Editing an antibody Fv against a GNAT acetyltransferase domain protein

The starting design was an antibody Fv set against a helix-and-loop surface of an acetyltransferase (GNAT) domain-containing protein from Betaproteobacteria. All structures and binding effects here were predicted by computation, and none was measured. Numbering is sequential along each chain.

Target: MTMTTTTTTTTTTAATTPAAAAAAAIVVGLAGADDLAWANARYADIDFLPSKAADLIAIARVDGVAAGLGRVVAVADGEGELGGMYVLDGFKGLGLARRIIAFLRDNSGCHTLYCLPFAELAALYQSMGFAPVANDTAVPAAVAAKHRWCNSHYGKPVLLLRRGKPTHPHHSHHSHPPHLPQPG

Starting design: VH: EVKLVESGGGLVQPGGSRKLSCAASGFTFSDYHMAWVRQAPGKGPEWVAFIELFDNEAYYADTVTGRFTISRENAKNTLYLEMSSLRSEDTAMYYCARFLIIGITPYAMDYWGQGTSVTVSS VL: DVVMTQTPLSLPVSLGDQASISCRSSQSSGALDGRPFVHWYLQKPGQSPKLLIYKVSNRFSGVPDRFSGSGSGTDFTLKISRVEAEDLGVYFCSQSDEYRFTFGGGTKLEIK

Predicted complex (target, then binder):
């Protein structure tokens, strides 16, 4: 697998003044074909649906050790669900979730992303540009069904959040004619 | 109470076609992954096809790929199996089954219907 | 391509005996920490299969505690501590791996 992200080095929170506490090397990149079995074993550990080869999967590695993953699953043309976020035990507290979300956001190619976090994670996702969905029927059926399912079967509230690609104007919902490409 | 009732079986000639139905009641059908499983006399069960609850993605055993199609109509609480190019090896009792909910992942099937018999014989 | 092999094919018992049924997979299931995805069913004559144990060792709702499952890697066992008449029938193991499912050929638990 070829990494598509520049290596980012993070100093651990335990390091303070002495020279030479080596910072852990954190790299987030796309999963290759050889990573799919590992990813699906991780998803089975937390009772998540397995991924298909077509899903966009990101793996965070700390000093070369696979430490976390997340994915974007297509839910409609140009629209994805960002989810499957899992940071392995022993690697929490390193900001890996933020790095994986940022990587997926920037590499998904989707004009719209949805996520279905537990409500206690709202601040994290909102800091990454996700916001509650307005009263709007544009949500893909699979996302709406999963949101309802999660709230029927989990003991914690699950939110439905949405992020569009950066364009400053709100989308127009008027039926015609097709909008010209907008700057930005 | 959970009920799954299969229908549409019977005798069919090799190369023929058949459509099975499974009527579900007593639970919220759209919340469950569903499967068809068949069992030839004196043999263990054989999984045939699986359909996801969210986006109706379907998966098939290698023995039936290209010949069978699983589908569901959530509004009618009904699961279907369309079978074509039937062979003598397809002779079995066909069960409709739902998956136990443990998170979203399909692991084990907690309720099975009574089955409908399909016999492929010339 | 996972094959589930059950032994024995037939297990004659007296009521009150302990019974032990083995299931071996041709490949390890998808679990890493020794958490295989093997499940157990009972099929009584003229009935469809009923779930007993899921994910190796978890009893399904309503299943008596005389049933227990164990195993790791490729080797799995169902034990019945004291066989009762209602336990007679054919036992099947199964493996789930992503969206694929395979079953063993069965073990018939019957009275001597």
């Amino acid at each position: 697998m070829t990494m598509t992200t520049t290596t980012t080095t993070t100093t651990t929170t335990a390091a303070t003044t002495p020279a030479a506490a080596a910072a852990a090397a954190i790299v987030v990149g796309l999963a290759g074909a050889d990573d799919l079995a590992w990813a699906n074993a991780r998803y089975a550990d937390i009772d998540f649906l397995p991924s298909k080869a077509a899903d966009l999967i990101a793996i965070a590695r700390v000093d070369g050790v696979a430490a976390g993953l997340g994915r974007v699953v297509a839910v409609a043309d140009g629209e994805g669900e960002l989810g499957g976020m899992y940071v392995l035990d022993g690697f929490k507290g390193l900001g890996l979730a933020r790095r994986i979300i940022a990587f997926l956001r920037d590499n998904s190619g989707c004009h719209t992303l949805y996520c279905l976090p537990f409500a206690e994670l709202a601040a994290l996702y909102q800091s990454m540009g996700f916001a509650p969905v307005a009263n709007d029927t544009a949500v893909p059926a699979a996302v709406a069904a999963k949101h309802r399912w999660c709230n029927s079967h989990y003991g914690k509230p699950v939110l439905l959040l949405r992020r569009g690609k950066p364009t400053h104007p709100h989308h127009s919902h008027h039926s015609h004619p097709p909008h010209l490409p907008q700057p930005g | 109470e959970v009920k799954l009732v299969e229908s549409g079986g019977g005798l069919v000639q090799p190369g023929g076609s058949r459509k099975l139905s499974c009527a579900a009641s007593g639970f919220t059908f759209s919340d469950y992954h569903m499967a068809w499983v068949r069992q030839a006399p004196g043999k263990g069960p054989e999984w045939v096809a699986f359909i996801e609850l969210f986006d109706n993605e379907a998966y098939y055993a290698d023995t039936v790929t290209g010949r069978f199609t699983i589908s569901r109509e959530n509004a009618k609480n009904t699961l279907y199996l369309e079978m074509s190019s039937l062979r003598s090896e397809d002779t079995a009792m066909y069960y409709c089954a739902r998956f136990l909910i443990i998170g979203i992942t399909p692991y084990a099937m907690d309720y099975w219907g009574q089955g409908t018999s399909v016999t492929v014989s010339s | 391509d996972v094959v589930m092999t059950q032994t024995p094919l037939s297990l004659p018992v007296s009521l009150g005996d302990q019974a032990s049924i083995s299931c071996r997979s041709s490949q390890s299931s998808g679990a890493l920490d020794g958490r295989p995805f093997v499940h157990w069913y009972l099929q009584k004559p003229g009935q469809s299969p009923k779930l007993l144990i899921y994910k190796v060792s978890n009893r399904f709702s309503g299943v008596p505690d005389r049933f227990s499952g164990s195993g790791s890697g490729t080797d799995f066992t169902l034990k019945i501590s004291r066989v009762e008449a209602e336990d007679l029938g054919v036992y099947f193991c199964s493996q789930s791996d992503e969206y694929r499912f395979t079953f063993g050929g069965g073990t018939k638990l019957e009275i001597k």

Heavy-chain Asp31, Leu53, Phe54, Ile101 and Ile104 gathered around the target's helical Trp149, and heavy-chain Glu57 formed a salt bridge with target Lys52. Heavy-chain Thr105 and Tyr107 met the target loop running from Asp47 to Pro50. Light-chain Glu98 and Tyr99 lay against the Pro50 end of that loop, and light-chain Phe37 rested on Ala44 in the preceding helix. Each variant was built from the template, meaning the best design so far, and compared with it.

Heavy-chain I102E, in CDR-H3, left predicted affinity about the same. Isoleucine and glutamate both only grazed target Asp47, probably too lightly for the added negative charge to matter. The template was unchanged.

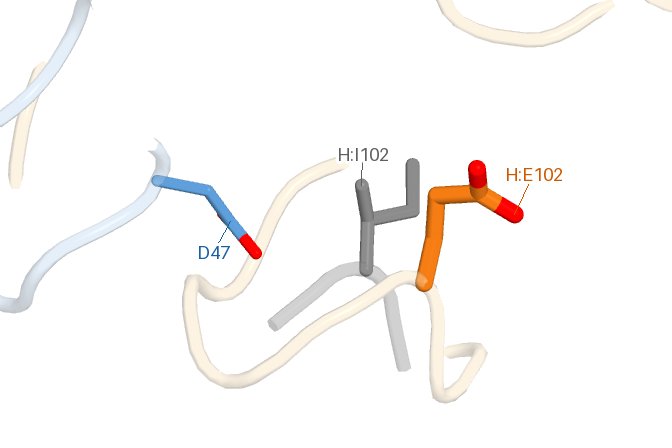
Heavy-chain I102E beside target Asp47, with the old side chain gray, the new one orange and target residues blue. Here and below, any dashes link polar atoms that lie close in one sampled model; only those that persist from model to model count as bonds in the text.

For light-chain F101Y, in CDR-L3, the predicted effect was neutral. Neither ring kept a steady contact with the target, so the added hydroxyl had no evident partner there. The edit was not adopted.

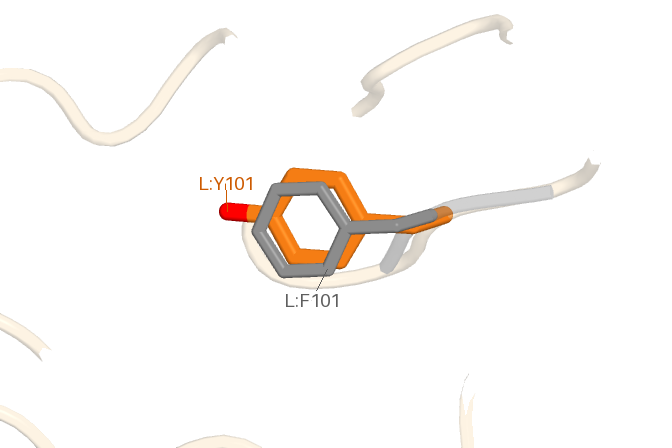
Light-chain F101Y, with no target residue near enough to draw.

With light-chain Y99D, also in CDR-L3, predicted affinity decreased sharply. Tyr99 had packed against target Leu49 and Pro50 and hydrogen-bonded to the Pro50 backbone. The aspartate variant could not be placed with confidence, perhaps because a short, charged side chain made a poor cover for these nonpolar residues. Tyrosine stayed.

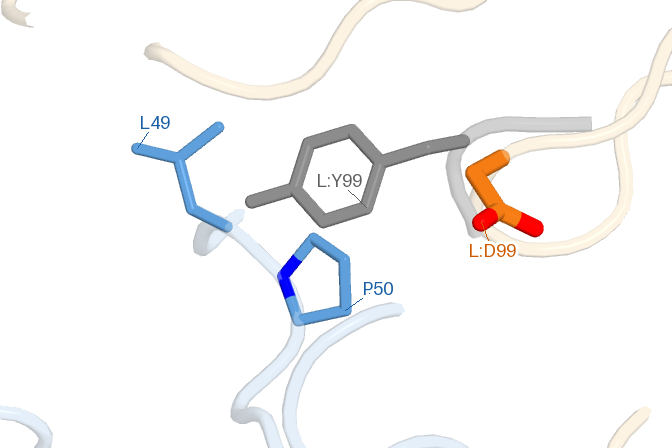
Light-chain Y99D with target Leu49 and Pro50.

Light-chain R35Y, in CDR-L1, improved the modelled interface. Arg35 had made no lasting target contact, whereas tyrosine lay against Asn40, Ala41 and Ala44. Small alanine side chains leave room for a ring to settle on a helix, which plausibly explained the gain. This variant became the template.

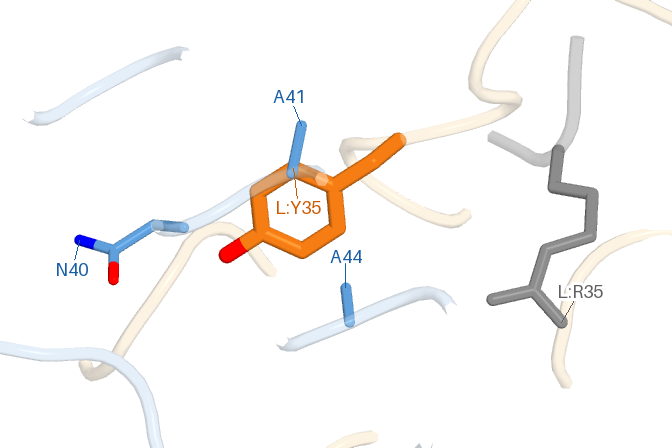
Light-chain R35Y with target Asn40, Ala41 and Ala44, the old binder laid onto the new pose.

Heavy-chain T105G, in CDR-H3, increased predicted affinity. Threonine had packed on target Asp47 and hydrogen-bonded to the backbones of Asp47, Phe48 and Leu49, while glycine made just a backbone-to-backbone bond with Asp47. Nearby, heavy-chain Ile104 left target Met1 and reached Lys146. Heavy-chain Tyr107 exchanged its Asp47 hydrogen bond for one to the Phe48 backbone and packed on Ala44. Removing the side chain may have let the loop seat more comfortably, and the edit was carried forward.

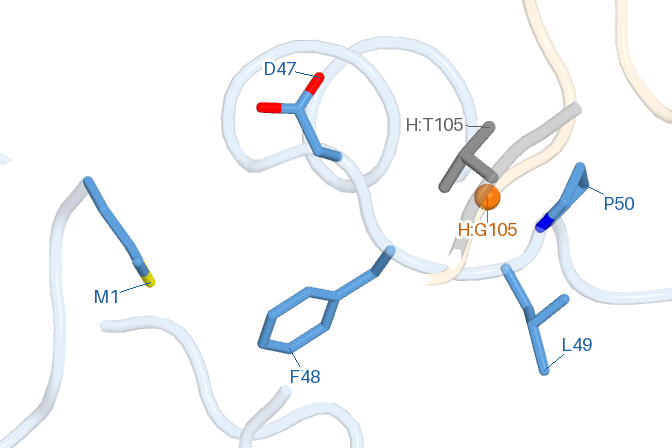
Heavy-chain T105G with target Met1, Asp47, Phe48, Leu49 and Pro50.

Heavy-chain G103R, in the same loop, made the design less likely to bind, by the model. Glycine had only brushed target Asp47 and Trp149. Arginine packed on Asp47, but no salt bridge appeared, and its bulk or the loss of glycine's flexibility may have outweighed the contact. Glycine was retained.

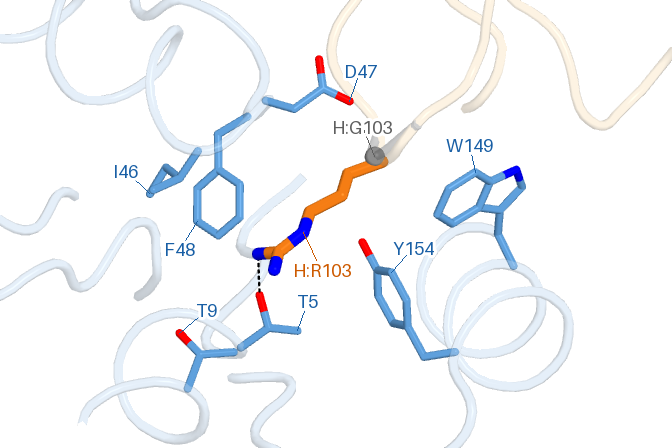
Heavy-chain G103R with nearby target residues, including Asp47, Phe48, Trp149 and Tyr154.

The predicted effect of light-chain Y99I was negative. Isoleucine still packed on target Pro50 but lacked the tyrosine's hydrogen bond to its backbone. Nonpolar contact alone apparently could not replace a flat ring with a polar tip, and the template stood.

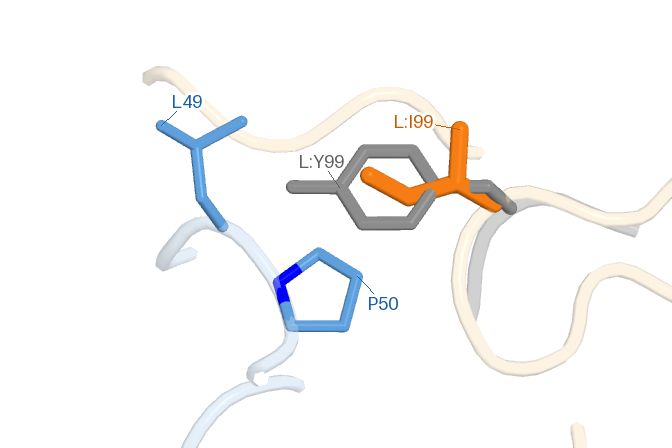
Light-chain Y99I with target Leu49 and Pro50.

Heavy-chain F54E, E57Y, G103A and I104F together caused a large decrease in predicted affinity. In the template, Phe54 packed on target Leu49, Ala145, Lys146 and Trp149, and Glu57 paired with Lys52. Gly103 sat at the margin, while Ile104 touched Phe48, Leu49, Lys146 and Trp149 and made a backbone bond with Asp47. The variant had no reliable pose and was dropped. Charge in a nonpolar patch, a lost salt bridge and a crowded CDR-H3 were all possible causes, and they could not be separated.

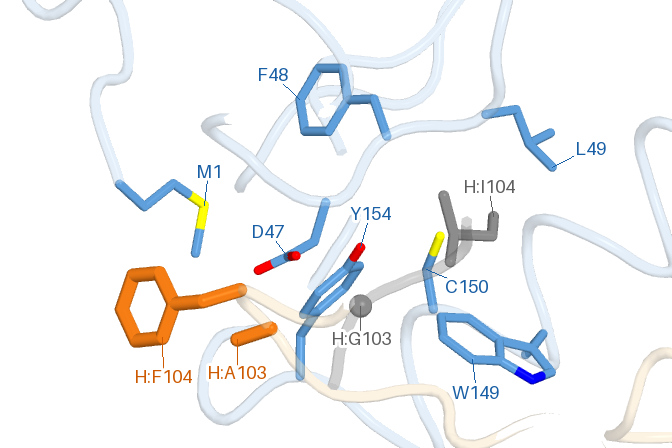
Heavy-chain I104F and G103A laid onto the earlier design's pose, with target residues including Asp47, Phe48, Leu49 and Trp149.

Under light-chain Y99V, the modelled interface deteriorated. Valine scarcely reached target Pro50, which tyrosine had both covered and hydrogen-bonded. Hydrogen bonds from heavy-chain Tyr59 to target Lys52 and from light-chain Lys55 to the Ala44 backbone also disappeared. As with aspartate and isoleucine, the ring's reach and shape seemed to be missed, so tyrosine remained.

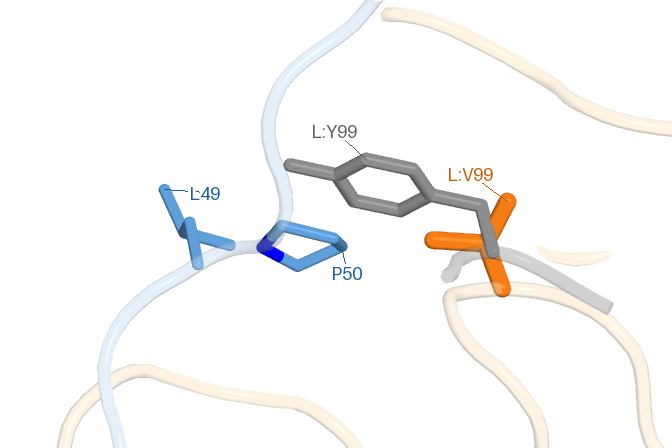
Light-chain Y99V with target Leu49 and Pro50.

Heavy-chain F54L, in CDR-H2, had a strongly negative predicted effect. Phenylalanine had spanned target Leu49, Ala145, Lys146 and Trp149, and with leucine the model found no dependable pose. Since leucine is also hydrophobic, the site probably needed the size and flat face of the ring. The edit was discarded.

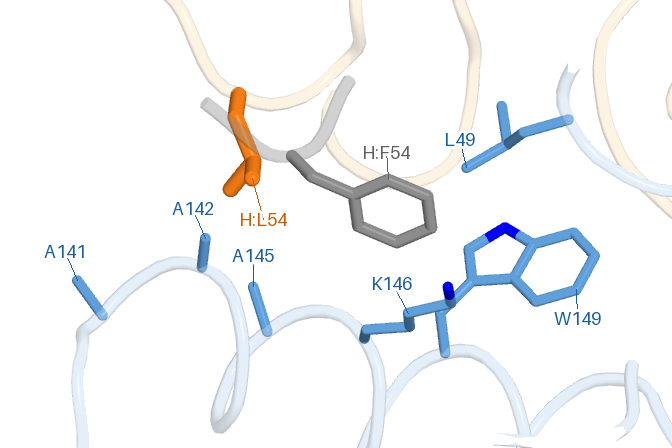
Heavy-chain F54L laid onto the earlier design's pose, with target residues including Leu49, Ala145, Lys146 and Trp149.

Predicted affinity increased with heavy-chain D55T, also in CDR-H2. Both residues only skimmed target Ala142. Heavy-chain Leu53 lost its packing on Trp149, and light-chain Tyr99 lost its bond to the Pro50 backbone, so the contacts did not explain the gain. Shedding a charge beside a nonpolar patch may have helped. This variant became the template.

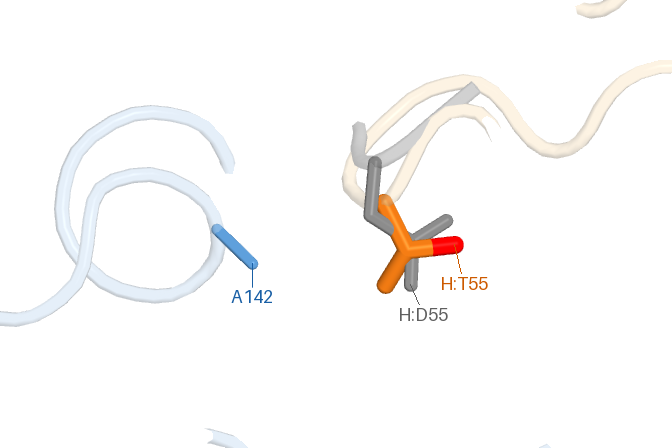
Heavy-chain D55T beside target Ala142.

Heavy-chain I102E combined with light-chain L32S, P36T and F101Y made the design more likely to bind, by the model. Ile102 had by then packed on target Asp47, which glutamate touched only lightly. In CDR-L1, Ser32 grazed Ala41 where leucine had made no steady contact, and light-chain positions 36 and 101 still had no steady target partner.

Elsewhere, light-chain Tyr35 gained packing on target Tyr43, and heavy-chain Leu53 returned to Trp149. Heavy-chain Tyr107 regained its Asp47 hydrogen bond in place of its Ala44 packing and Phe48 bond, while heavy-chain Ile104 left Lys146. I102E and F101Y had each been neutral on an earlier template, which hinted at a reshaped CDR-L1, but no single edit could be credited. All four were carried forward.

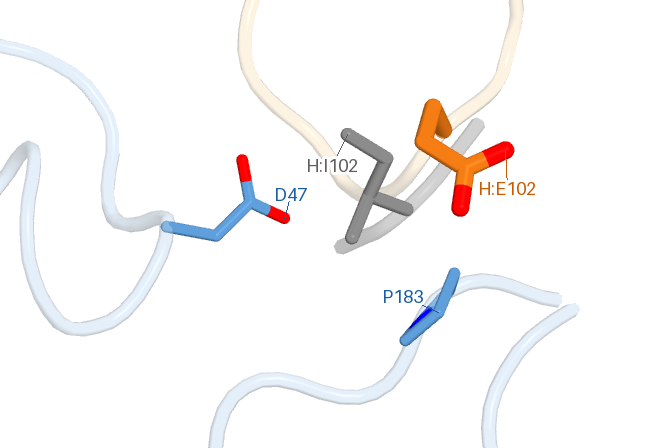
Heavy-chain I102E with target Asp47 and Pro183.

Light-chain S32G made the modelled interface deteriorate badly. Serine's slight contact with target Ala41 vanished and the pose shifted. Light-chain Tyr35 came off Asn40 and Tyr43, and heavy-chain Tyr107 lost its Asp47 bond. New contacts from heavy-chain Tyr59 to Lys52 and heavy-chain Ile104 to Lys146 did not compensate. Glycine may have loosened the loop presenting Tyr35, and serine was kept.

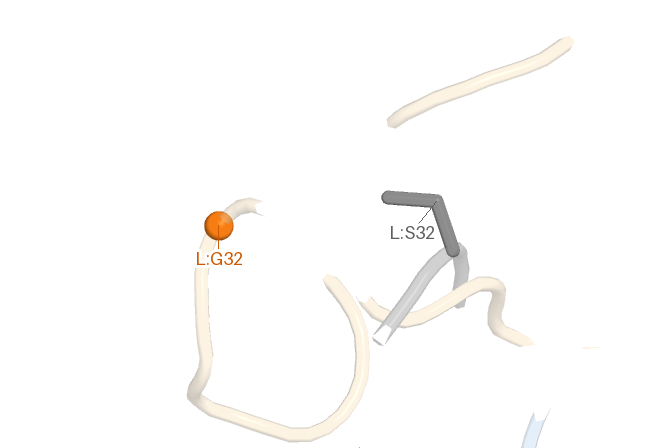
Light-chain S32G, the old binder laid onto the new pose, with no target residue near enough to draw.

With heavy-chain G105K, the design was far less likely to bind, by the model. Lysine packed on target Asp47, which glycine now barely met, but formed no salt bridge. Light-chain Glu98 gained packing on Asn40, while light-chain Tyr35 lost Asn40, Tyr43 and its bond to the Phe48 backbone. Together with the threonine result, this suggested little room for a side chain here. Glycine stayed.

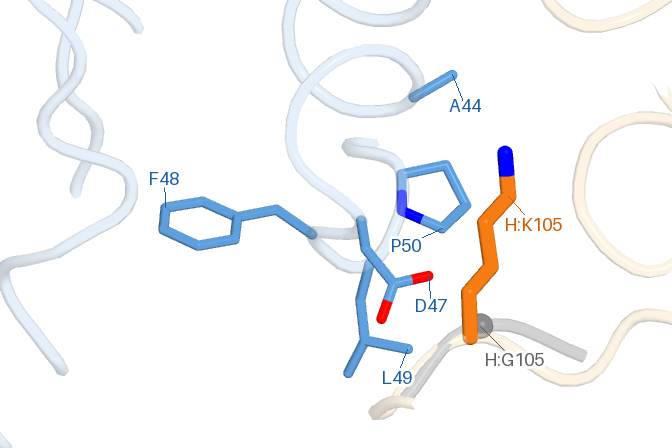
Heavy-chain G105K with target Ala44, Asp47, Phe48, Leu49 and Pro50.

Heavy-chain Y59D with light-chain Y35V, K55V and Y99M decreased predicted affinity steeply. Tyr59 and Lys55 had only brushed target Lys52 and Ala44, respectively, and Tyr99 had packed on Pro50. Tyr35 had covered Asn40, Tyr43, Ala44, Phe48, Leu49 and Pro50 and bonded to the Phe48 backbone. No trustworthy pose emerged, and the variant was set aside. Losing the two light-chain rings was a plausible cause, though no edit was isolated.

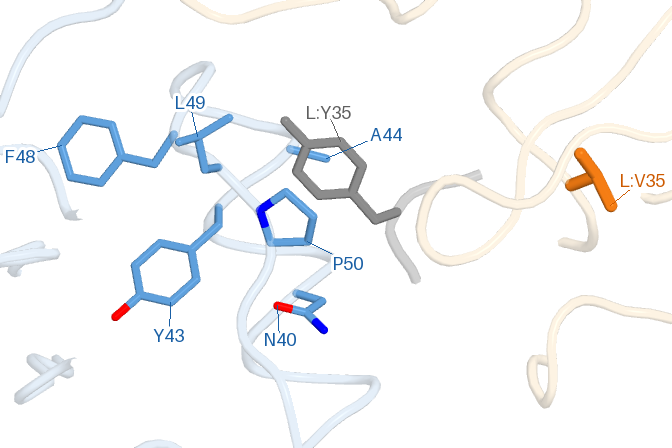
Light-chain Y35V laid onto the earlier design's pose, with target Asn40, Tyr43, Ala44, Phe48, Leu49 and Pro50.

The predicted effect of light-chain D97N, in CDR-L3, was strongly negative. Neither residue held a target contact, yet the pose moved. Light-chain Tyr35 lost target Tyr43 and its Phe48 bond. Heavy-chain Tyr107 traded its Asp47 bond for Ala44 packing and a Phe48 backbone bond, and heavy-chain Ile104 reached Lys146. The aspartate may have supported the binder's own loops, but the contacts did not establish this. The edit was not kept.

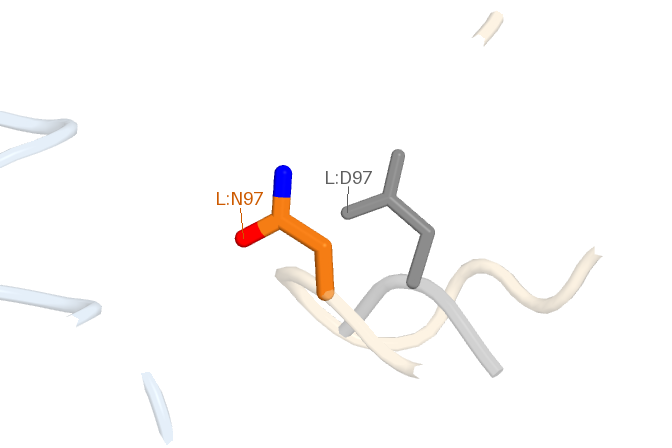
Light-chain D97N, with no target residue near enough to draw.

The best design overall carried heavy-chain D55T, I102E and T105G and light-chain L32S, R35Y, P36T and F101Y. Its modelled interface was confident, and its predicted affinity was far above that of the starting design.

Final design: VH: EVKLVESGGGLVQPGGSRKLSCAASGFTFSDYHMAWVRQAPGKGPEWVAFIELFTNEAYYADTVTGRFTISRENAKNTLYLEMSSLRSEDTAMYYCARFLIEGIGPYAMDYWGQGTSVTVSS VL: DVVMTQTPLSLPVSLGDQASISCRSSQSSGASDGYTFVHWYLQKPGQSPKLLIYKVSNRFSGVPDRFSGSGSGTDFTLKISRVEAEDLGVYFCSQSDEYRYTFGGGTKLEIK

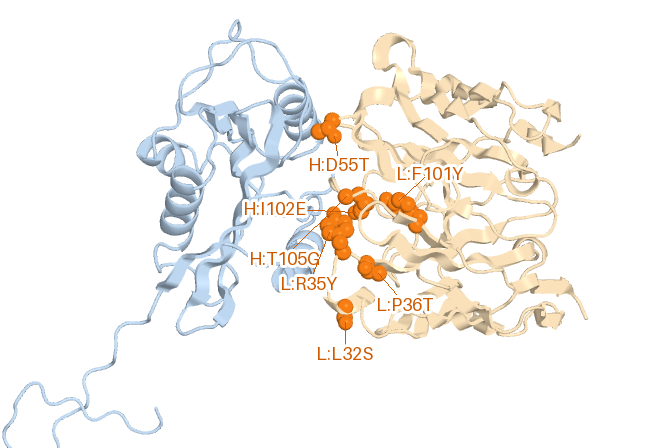
The final complex, with the target pale blue, the binder pale orange and side chains that differ from the start as orange spheres.

On this target, the predictions favored aromatic rings at three sites: heavy-chain Phe54 between Leu49 and the Trp149 helix, light-chain Tyr35 across the Asn40 to Pro50 stretch, and light-chain Tyr99 on Pro50. Nonpolar heavy-chain Leu53, Ile101 and Ile104 added packing on Trp149. Polar links ran from heavy-chain Asp31 to His153, heavy-chain Glu57 to Lys52, heavy-chain Tyr107 to Asp47 and light-chain Glu98 to Asn40, though none of these supporting residues was tested alone.

The predictions also favored glycine at heavy-chain 103 and 105, threonine over aspartate at heavy-chain 55, and keeping light-chain Ser32 and Asp97 despite their scant target contact. They argued against shrinking the interface rings, making CDR-L1 more flexible at position 32, or placing long positive side chains at heavy-chain 103 or 105, even with the target's acidic Asp47 so close.